# Editing a minibinder against a Sphingomonas NTF2 family protein

The target is a nuclear transport factor 2 family protein from Sphingomonas, possibly a single domain of it. Its site combines strands, a short helical stretch and loops, one of them rich in acidic residues.

Target sequence: MKRIGLVAAVALAACTPAAKQPGGSKETAAAAATSARPSDGESEAYMRKAEEDWAALAVRQIPGLMERIIADDYVGVSSGGDVRDKAKQVAGEEADGTFVSSKLEYVHYRHFGDTVIAQGQESLKRADGKPDLQLIWNDIWMFRDAKWQVVASQDSVLPAKQ

Starting 90-residue binder: SDDYYAIIDVLKDIVKEIKKKGPEKVSEDTMEEIFEKAVEKHPGLSDESEERLYRRVMRRLRVTGGKSEDMLPRLDRLIDFYFELAAQSQ

Backbone model:
């Protein structure tokens, strides 16, 4: 039977490279830590949905969204110059019928390991029939504690289209 | 254009008056007094803008039960919103 050839091949691999498995242990732990972060495609899909839902807060309530996606150390700057921490960002949003729909025009993602800069634009359709409000922004996402959260944001207003 | 900057001035005065009261809850009657005084200081509002602003302020009071720690962030967001509308108009 092939026991001698199989034993010799197993002994060769086990004796030489297996005896130095300190790298294997570190590599296994590193691989596990790396595999905890979703792929870039999965991360962008998550952020796209979150950014769409965030824009929709102008139109309807989405309970728990801001608490989930806003980091505890968040600092945001509104287009009006308001500086917000997490508590202020979570408490401040109020859908009061001013806007009837929201649309995420685009998001561009720039990946820097556990950090993503999501630059986007959104349109908010006004109930009064005036031109859509156009917001352009940067949201900085970080992967920490096995989740993506926004740690910083900056907004601006684009002029109305004619 | 619109009277957005007059609205912002009224809202800033409302925020200032709420801060002066400290951690006390703001009643509807007290908010109505604050609102009326703020509007008197800034006579540039149209009747339509004043009525709409009143509804927006009172909604935020009611949703928060008049708790200043919850109401102030919402009023600050409302101020920011009117800045956005003003900027859109330029």
């Amino acid at each position: 039977m092939k026991r001698i050839g199989l034993v010799a091949a197993v002994a060769l691999a086990a004796c030489t490279p297996a005896a130095k498995q300190p790298g294997g242990s570190k590599e296994t732990a590193a691989a596990a830590a790396t595999s905890a972060r979703p792929s870039d495609g999965e991360s962008e899909a998550y952020m796209r949905k979150a950014e769409e839902d965030w824009a929709a807060l102008a139109v309807r309530q989405i309970p728990g969204l801001m608490e989930r996606i806003i980091a505890d150390d968040y600092v945001g700057v509104s287009s009006g110059g308001d500086v917000r921490d997490k508590a202020k960002q979570v408490a401040g949003e109020e859908a009061d019928g001013t806007f009837v729909s929201s649309k995420l025009e685009y998001v561009h993602y720039r990946h820097f390991g556990d950090t993503v800069i999501a630059q986007g634009q959104e349109s908010l359709k006004r109930a009064d029939g005036k031109p859509d409000l156009q917001l352009i922004w940067n949201d900085i996402w970080m992967f920490r504690d096995a989740k993506w959260q926004v740690v910083a944001s900056q907004d601006s207003v684009l002029p109305a289209k004619q | 254009s619109d009277d957005y900057y007059a609205i912002i001035d009224v809202l800033k005065d409302i925020v200032k008056e709420i801060k002066k009261k400290g951690p006390e809850k703001v009643s509807e009657d007290t908010m109505e007094e604050i609102f009326e005084k703020a509007v008197e200081k800034h006579p540039g509002l149209s009747d339509e803008s004043e009525e709409r602003l009143y509804r927006r302020v009172m909604r935020r009071l009611r949703v928060t039960g008049g708790k200043s720690e919850d109401m102030l962030p919402r009023l600050d967001r409302l101020i920011d919103f009117y800045f956005e509308l003003a900027a859109q108009s330029q």

All structures and binding verdicts here come from computation, not measurement. Each candidate is made from the running best and compared with it.

## Helices 3 and 4

Q: Evaluate R59M+R74S: is the predicted binder better, worse or equivalent?

A: Much worse. R59 in helix 3 and R74 in helix 4 both form salt bridges with target E94 and hydrogen-bond to nearby target backbone. The candidate cannot be docked reliably. Removing positive charge beside an acidic loop is a plausible cause, though neither edit is tested alone here.

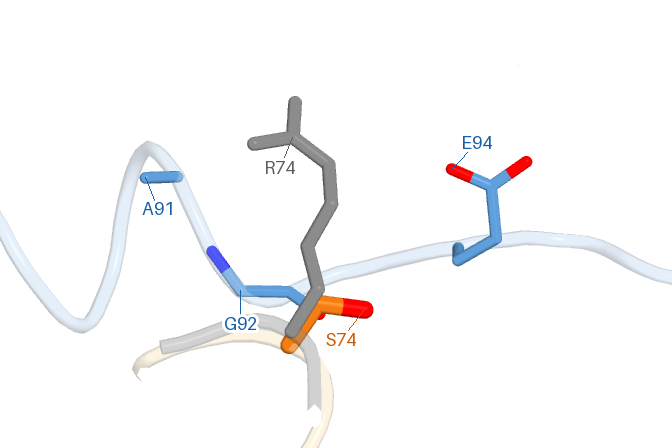
R74S overlaid on the earlier pose near target A91, G92 and E94, with the old side chain gray, the new orange and target residues blue. Only one of the repeated predictions is pictured each time, with dashes for its possible hydrogen bonds; some don't hold up in repeat predictions, and the text doesn't count them.

Q: Say we engineer R60Y+D76G into the binder. Is a gain, a loss or no real change expected?

A: A large loss, with no dependable placement on the target. The edits remove R60's salt bridge to target D96 and D76's to target K88. Glycine may also loosen helix 4.

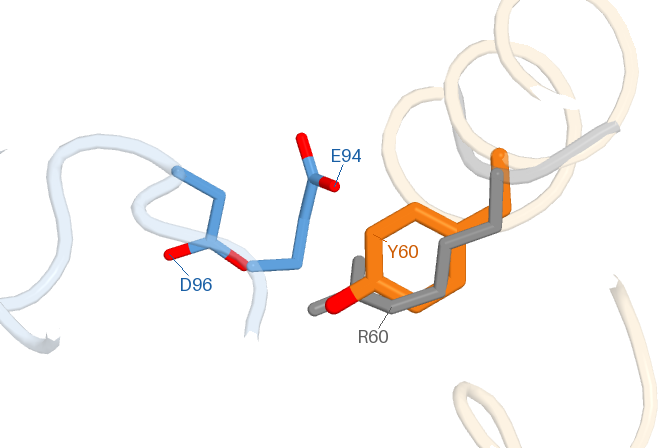
R60Y overlaid on the earlier pose near target E94 and D96.

Q: Would you call Q88N a predicted gain or loss for binding?

A: A large loss. Near the end of helix 4, Q88 hydrogen-bonds to target R126 and the backbone of P131, D132 and A160. With the shorter asparagine, no convincing pose emerges, so there are no new contacts to explain the drop.

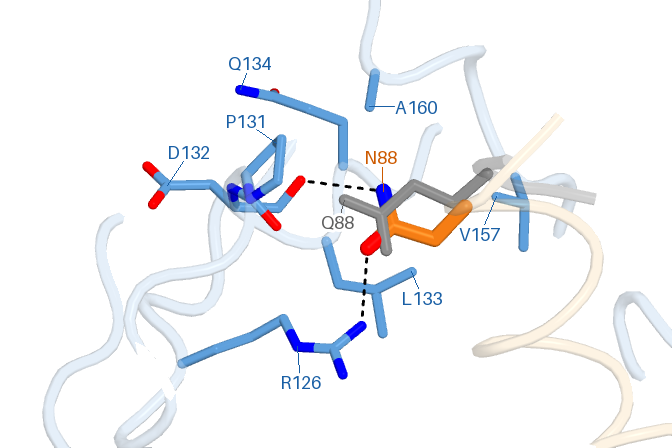
Q88N near target R126, P131, D132, L133 and A160.

Q: Evaluate R56H: better, worse or equivalent in the prediction?

A: Much worse, and the pose is uncertain. R56 in helix 3 pairs with target D96 and hydrogen-bonds to T98. Histidine, shorter and mostly neutral, probably cannot do the same.

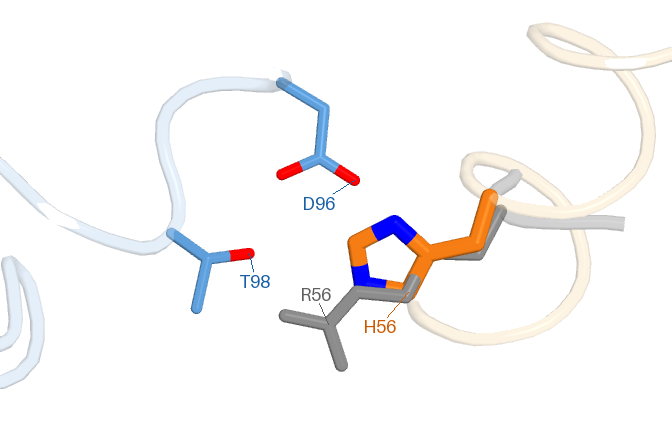
R56H near target D96 and T98.

## The strand face and its surroundings

Q: Say we introduce E84R. Is a gain, a loss or no real change expected?

A: A gain, making this the running best. In helix 4, E84 hydrogen-bonds to target S79 and rests on L133 and V157. Arginine keeps that packing, extends it to target L135 and forms a salt bridge with D155. These additions seem to outweigh its proximity to the target's own R84.

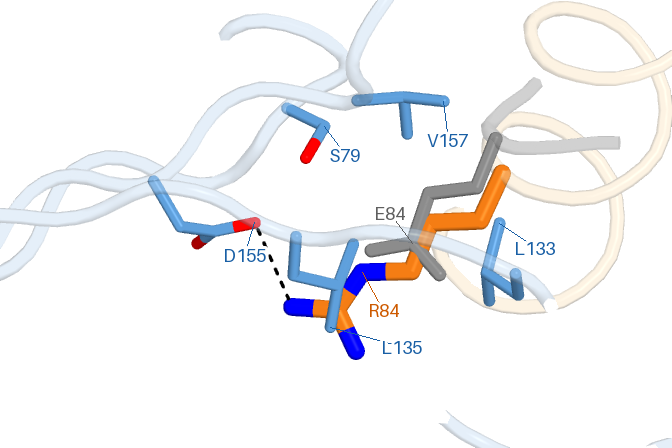
E84R near target S79, L133, L135, D155 and V157.

Q: Is D9G a predicted gain or loss?

A: A gain, and it is carried forward. Neither residue at this helix 1 position holds a target contact. Elsewhere, binder R59 picks up contacts with target A95 and D96, while binder D2 and Q88 give some up. These shifts do not clearly explain the result.

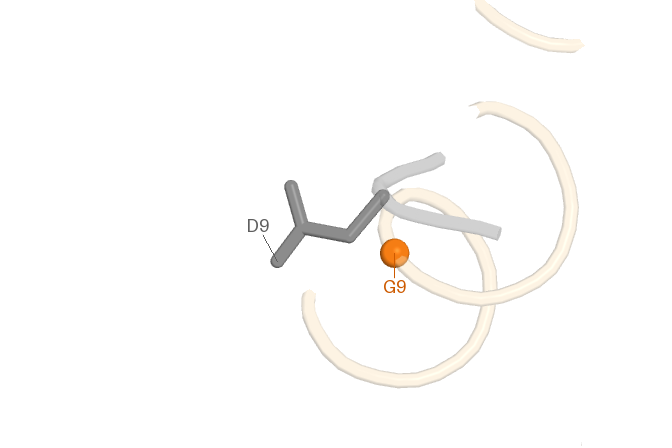
D9G, with no target residue close enough to draw.

Q: Evaluate V63R+F83R: is the modelled binder better, worse or equivalent?

A: Much worse. R63 in helix 3 adds a salt bridge to target E94, and R83 in helix 4 lies on target G80 as phenylalanine does. However, binder R84 loses target S79 and L133, and binder Q88 loses its backbone bond to A160. Helix 4 may have shifted, through either edit.

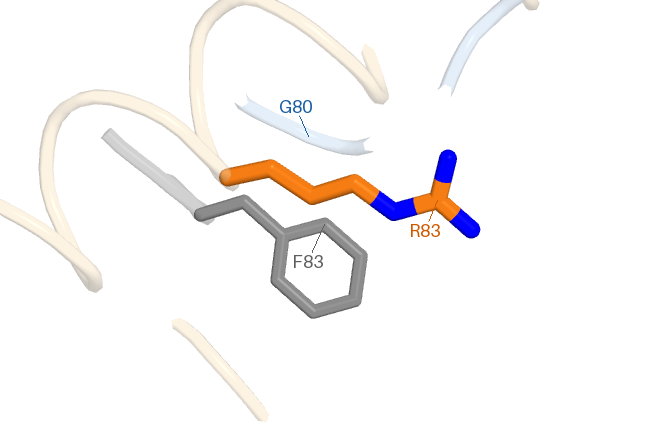
F83R near target G80.

Q: Say we combine F81T+R84D+Q88A. Is a gain, a loss or no real change expected?

A: A gain, and all three helix 4 edits join the running best. T81 keeps target F99 but loses T98. D84 keeps target S79, L133 and V157 but loses L135 and the D155 bridge. A88 retains only the backbone bond to target A160. Meanwhile, binder D2 regains target K130 and binder Y4 reaches R126. Those helix 1 contacts may compensate, but no single edit can be credited.

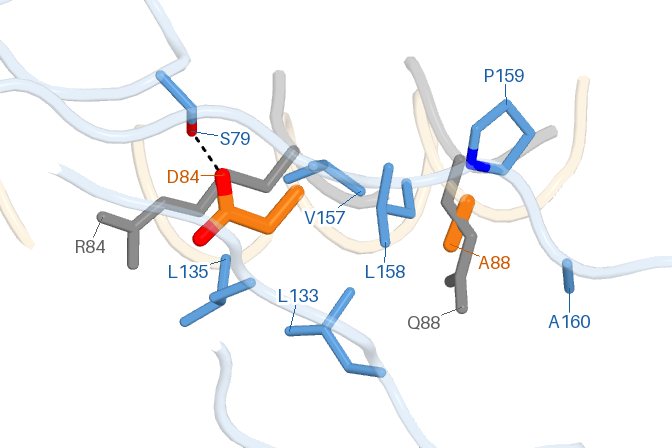
R84D and Q88A near target S79, L133, L135, V157 and A160.

## Along helix 4

Q: Would you expect F83A to be a gain or a loss in predicted binding?

A: Neither; it is a wash, and F83 stays. Alanine gives up the contact with target G80, and binder R74 loses its bridge to E94. The ring apparently contributes little.

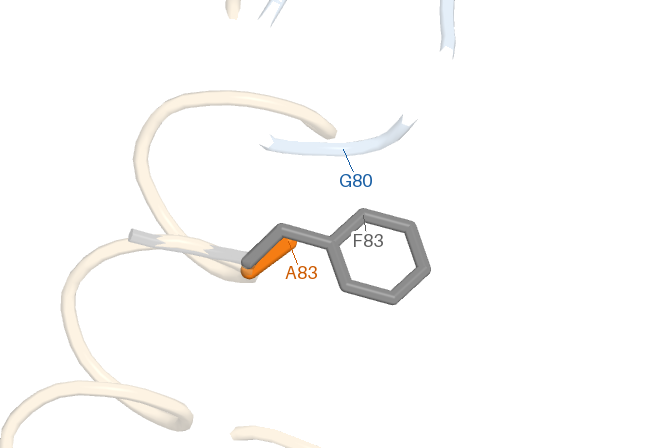
F83A near target G80.

Q: Evaluate P73Q+D76Q+Q90I: better, worse or equivalent in the prediction?

A: Worse. Q73 touches target K88 and A91 as proline does, and terminal position 90 only grazes target P159 either way. Q76 removes a like-charge pairing with target D82 but forfeits the K88 salt bridge, a possible cause that is not isolated.

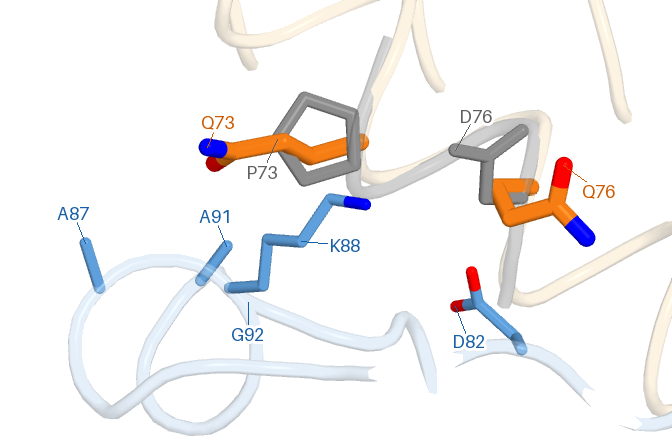
P73Q and D76Q near target D82, K88 and A91.

Q: Say we make R77P. Is a gain, a loss or no real change expected?

A: A large loss. R77 lies against target R84 and G92 and pairs with E93, whereas proline only brushes G92. Proline also lacks the backbone NH a helix needs, so it may distort helix 4.

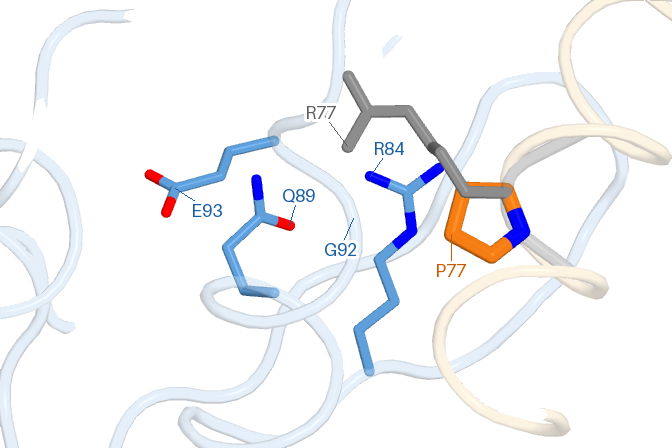
R77P near target R84, Q89, G92 and E93.

Q: Does D80S come out as a predicted gain or loss?

A: Neither, so D80 stays. Aspartate bonds to target S78 and pairs with target R84, but sits near the acidic D82. Serine keeps just a hydrogen bond to that arginine. Lost attraction and relieved repulsion may roughly cancel.

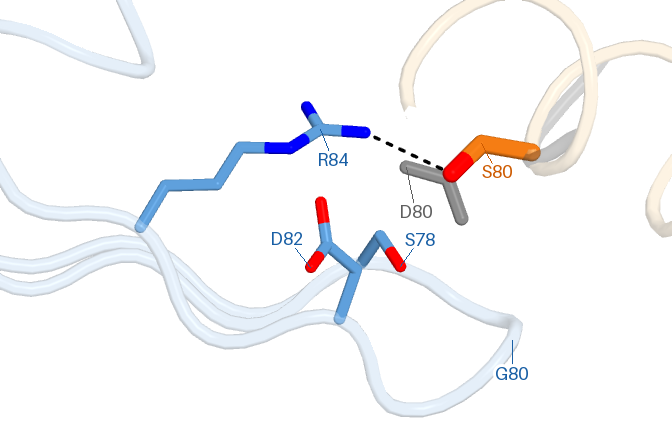
D80S near target S78, G80, D82 and R84.

Q: Evaluate R74H: is the predicted binder better, worse or equivalent?

A: Worse. Arginine packs against target G92 and bridges to E94, while histidine scarcely reaches either. Length and positive charge both seem useful here.

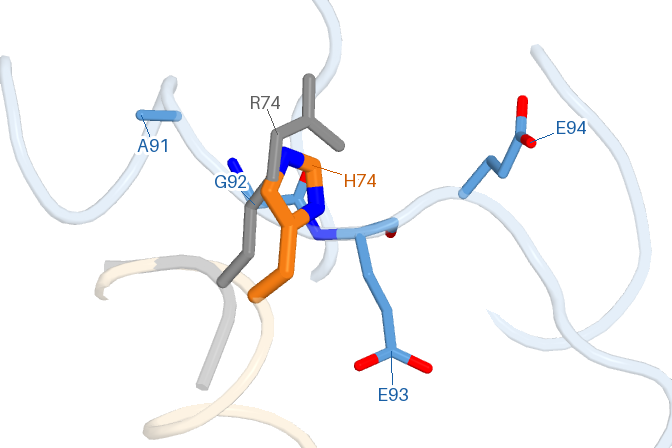
R74H near target A91, G92, E93 and E94.

## The rim and the charged patches

Q: Say we put in Q90E. Is a gain, a loss or no real change expected?

A: No real change, and Q90 stays. The binder's last residue trades a glancing contact with target P159 for one with Q162.

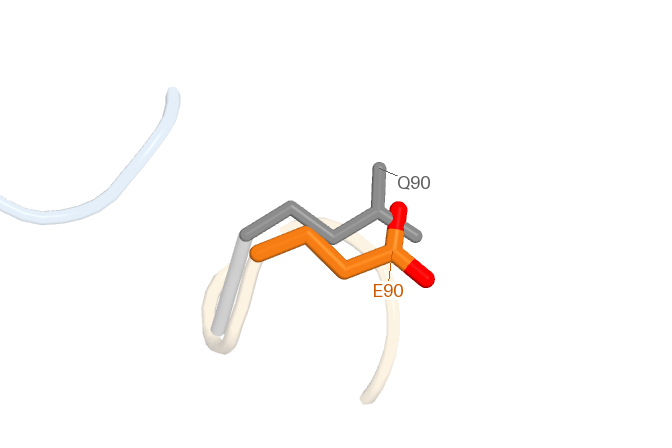
Q90E, with no target residue close enough to draw.

Q: Is Y4A+R60E+A88V a gain or a loss for predicted binding?

A: A large loss. V88 packs against target L133 and A160 but lacks alanine's backbone bond. A4 drops the hydrogen bond to target R126, and E60 loses the salt bridges to target E94 and D96. Charge reversal beside that acidic loop is a likely contributor, though the edits cannot be separated.

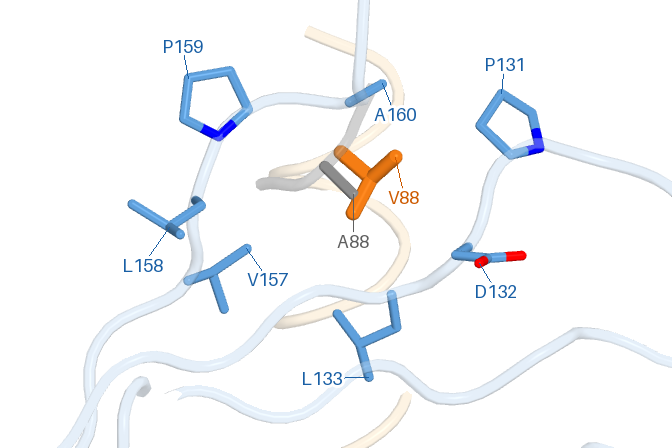
A88V near target P131, D132, L133, V157 and A160.

Q: Evaluate K16E+D84K: better, worse or equivalent in the prediction?

A: Better, and both edits are kept. Position 16 in helix 1 has no lasting target contact before or after. K84 gives up the hydrogen bond to target S79 but adds L135 to its packing and bridges to D155, as arginine did. Binder R59 and R74 also switch from target E94 to E93. Lysine is the likelier cause, though it is not tested alone.

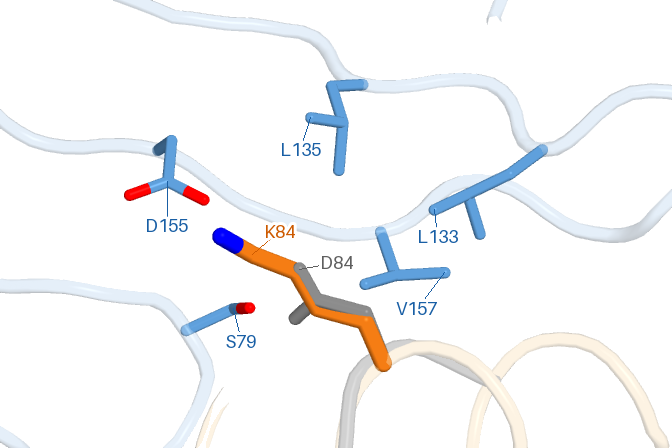
D84K near target S79, L133, L135, D155 and V157.

## What this target wants

That last candidate is the overall best. It carries D9G+K16E+F81T+E84K+Q88A relative to the start and is predicted to bind far better, with a confidently modelled interface.

Final sequence: SDDYYAIIGVLKDIVEEIKKKGPEKVSEDTMEEIFEKAVEKHPGLSDESEERLYRRVMRRLRVTGGKSEDMLPRLDRLIDTYFKLAAASQ

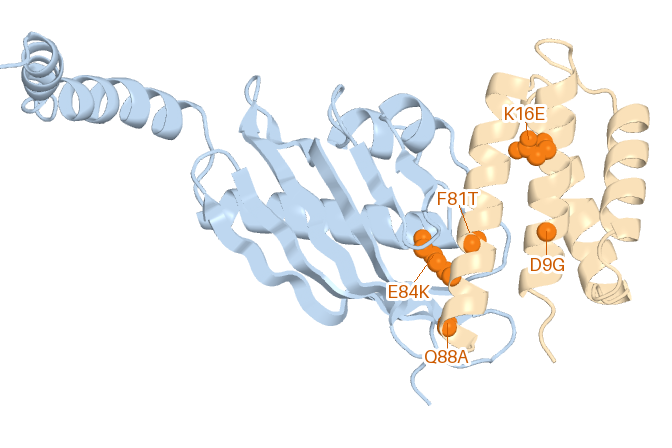
The final complex, with the target pale blue, the binder pale orange and side chains that differ from the start as orange spheres.

The predictions favor long, positive side chains facing the target's acidic E93, E94 and D96. Binder R56, R74 and R77 each fare worse when replaced alone, and R59 and R60 have similar but less direct support.

At binder position 84, they favor arginine or lysine, whose carbon chain can lie across target L133, L135 and V157 while the tip reaches D155. Aspartate there also appears in an improved candidate, so positive charge is not essential. Binder D76 opposite target K88 and Y4 opposite R126 look worth keeping, though both are changed only in combination. Position 88 accommodates glutamine or alanine, while positions 80, 83 and 90 tolerate serine, alanine and glutamate, respectively.

The predictions argue against stripping positive charge from the face that meets the acidic loop, placing proline at 77 or asparagine at 88, and assuming that an added salt bridge must improve a design.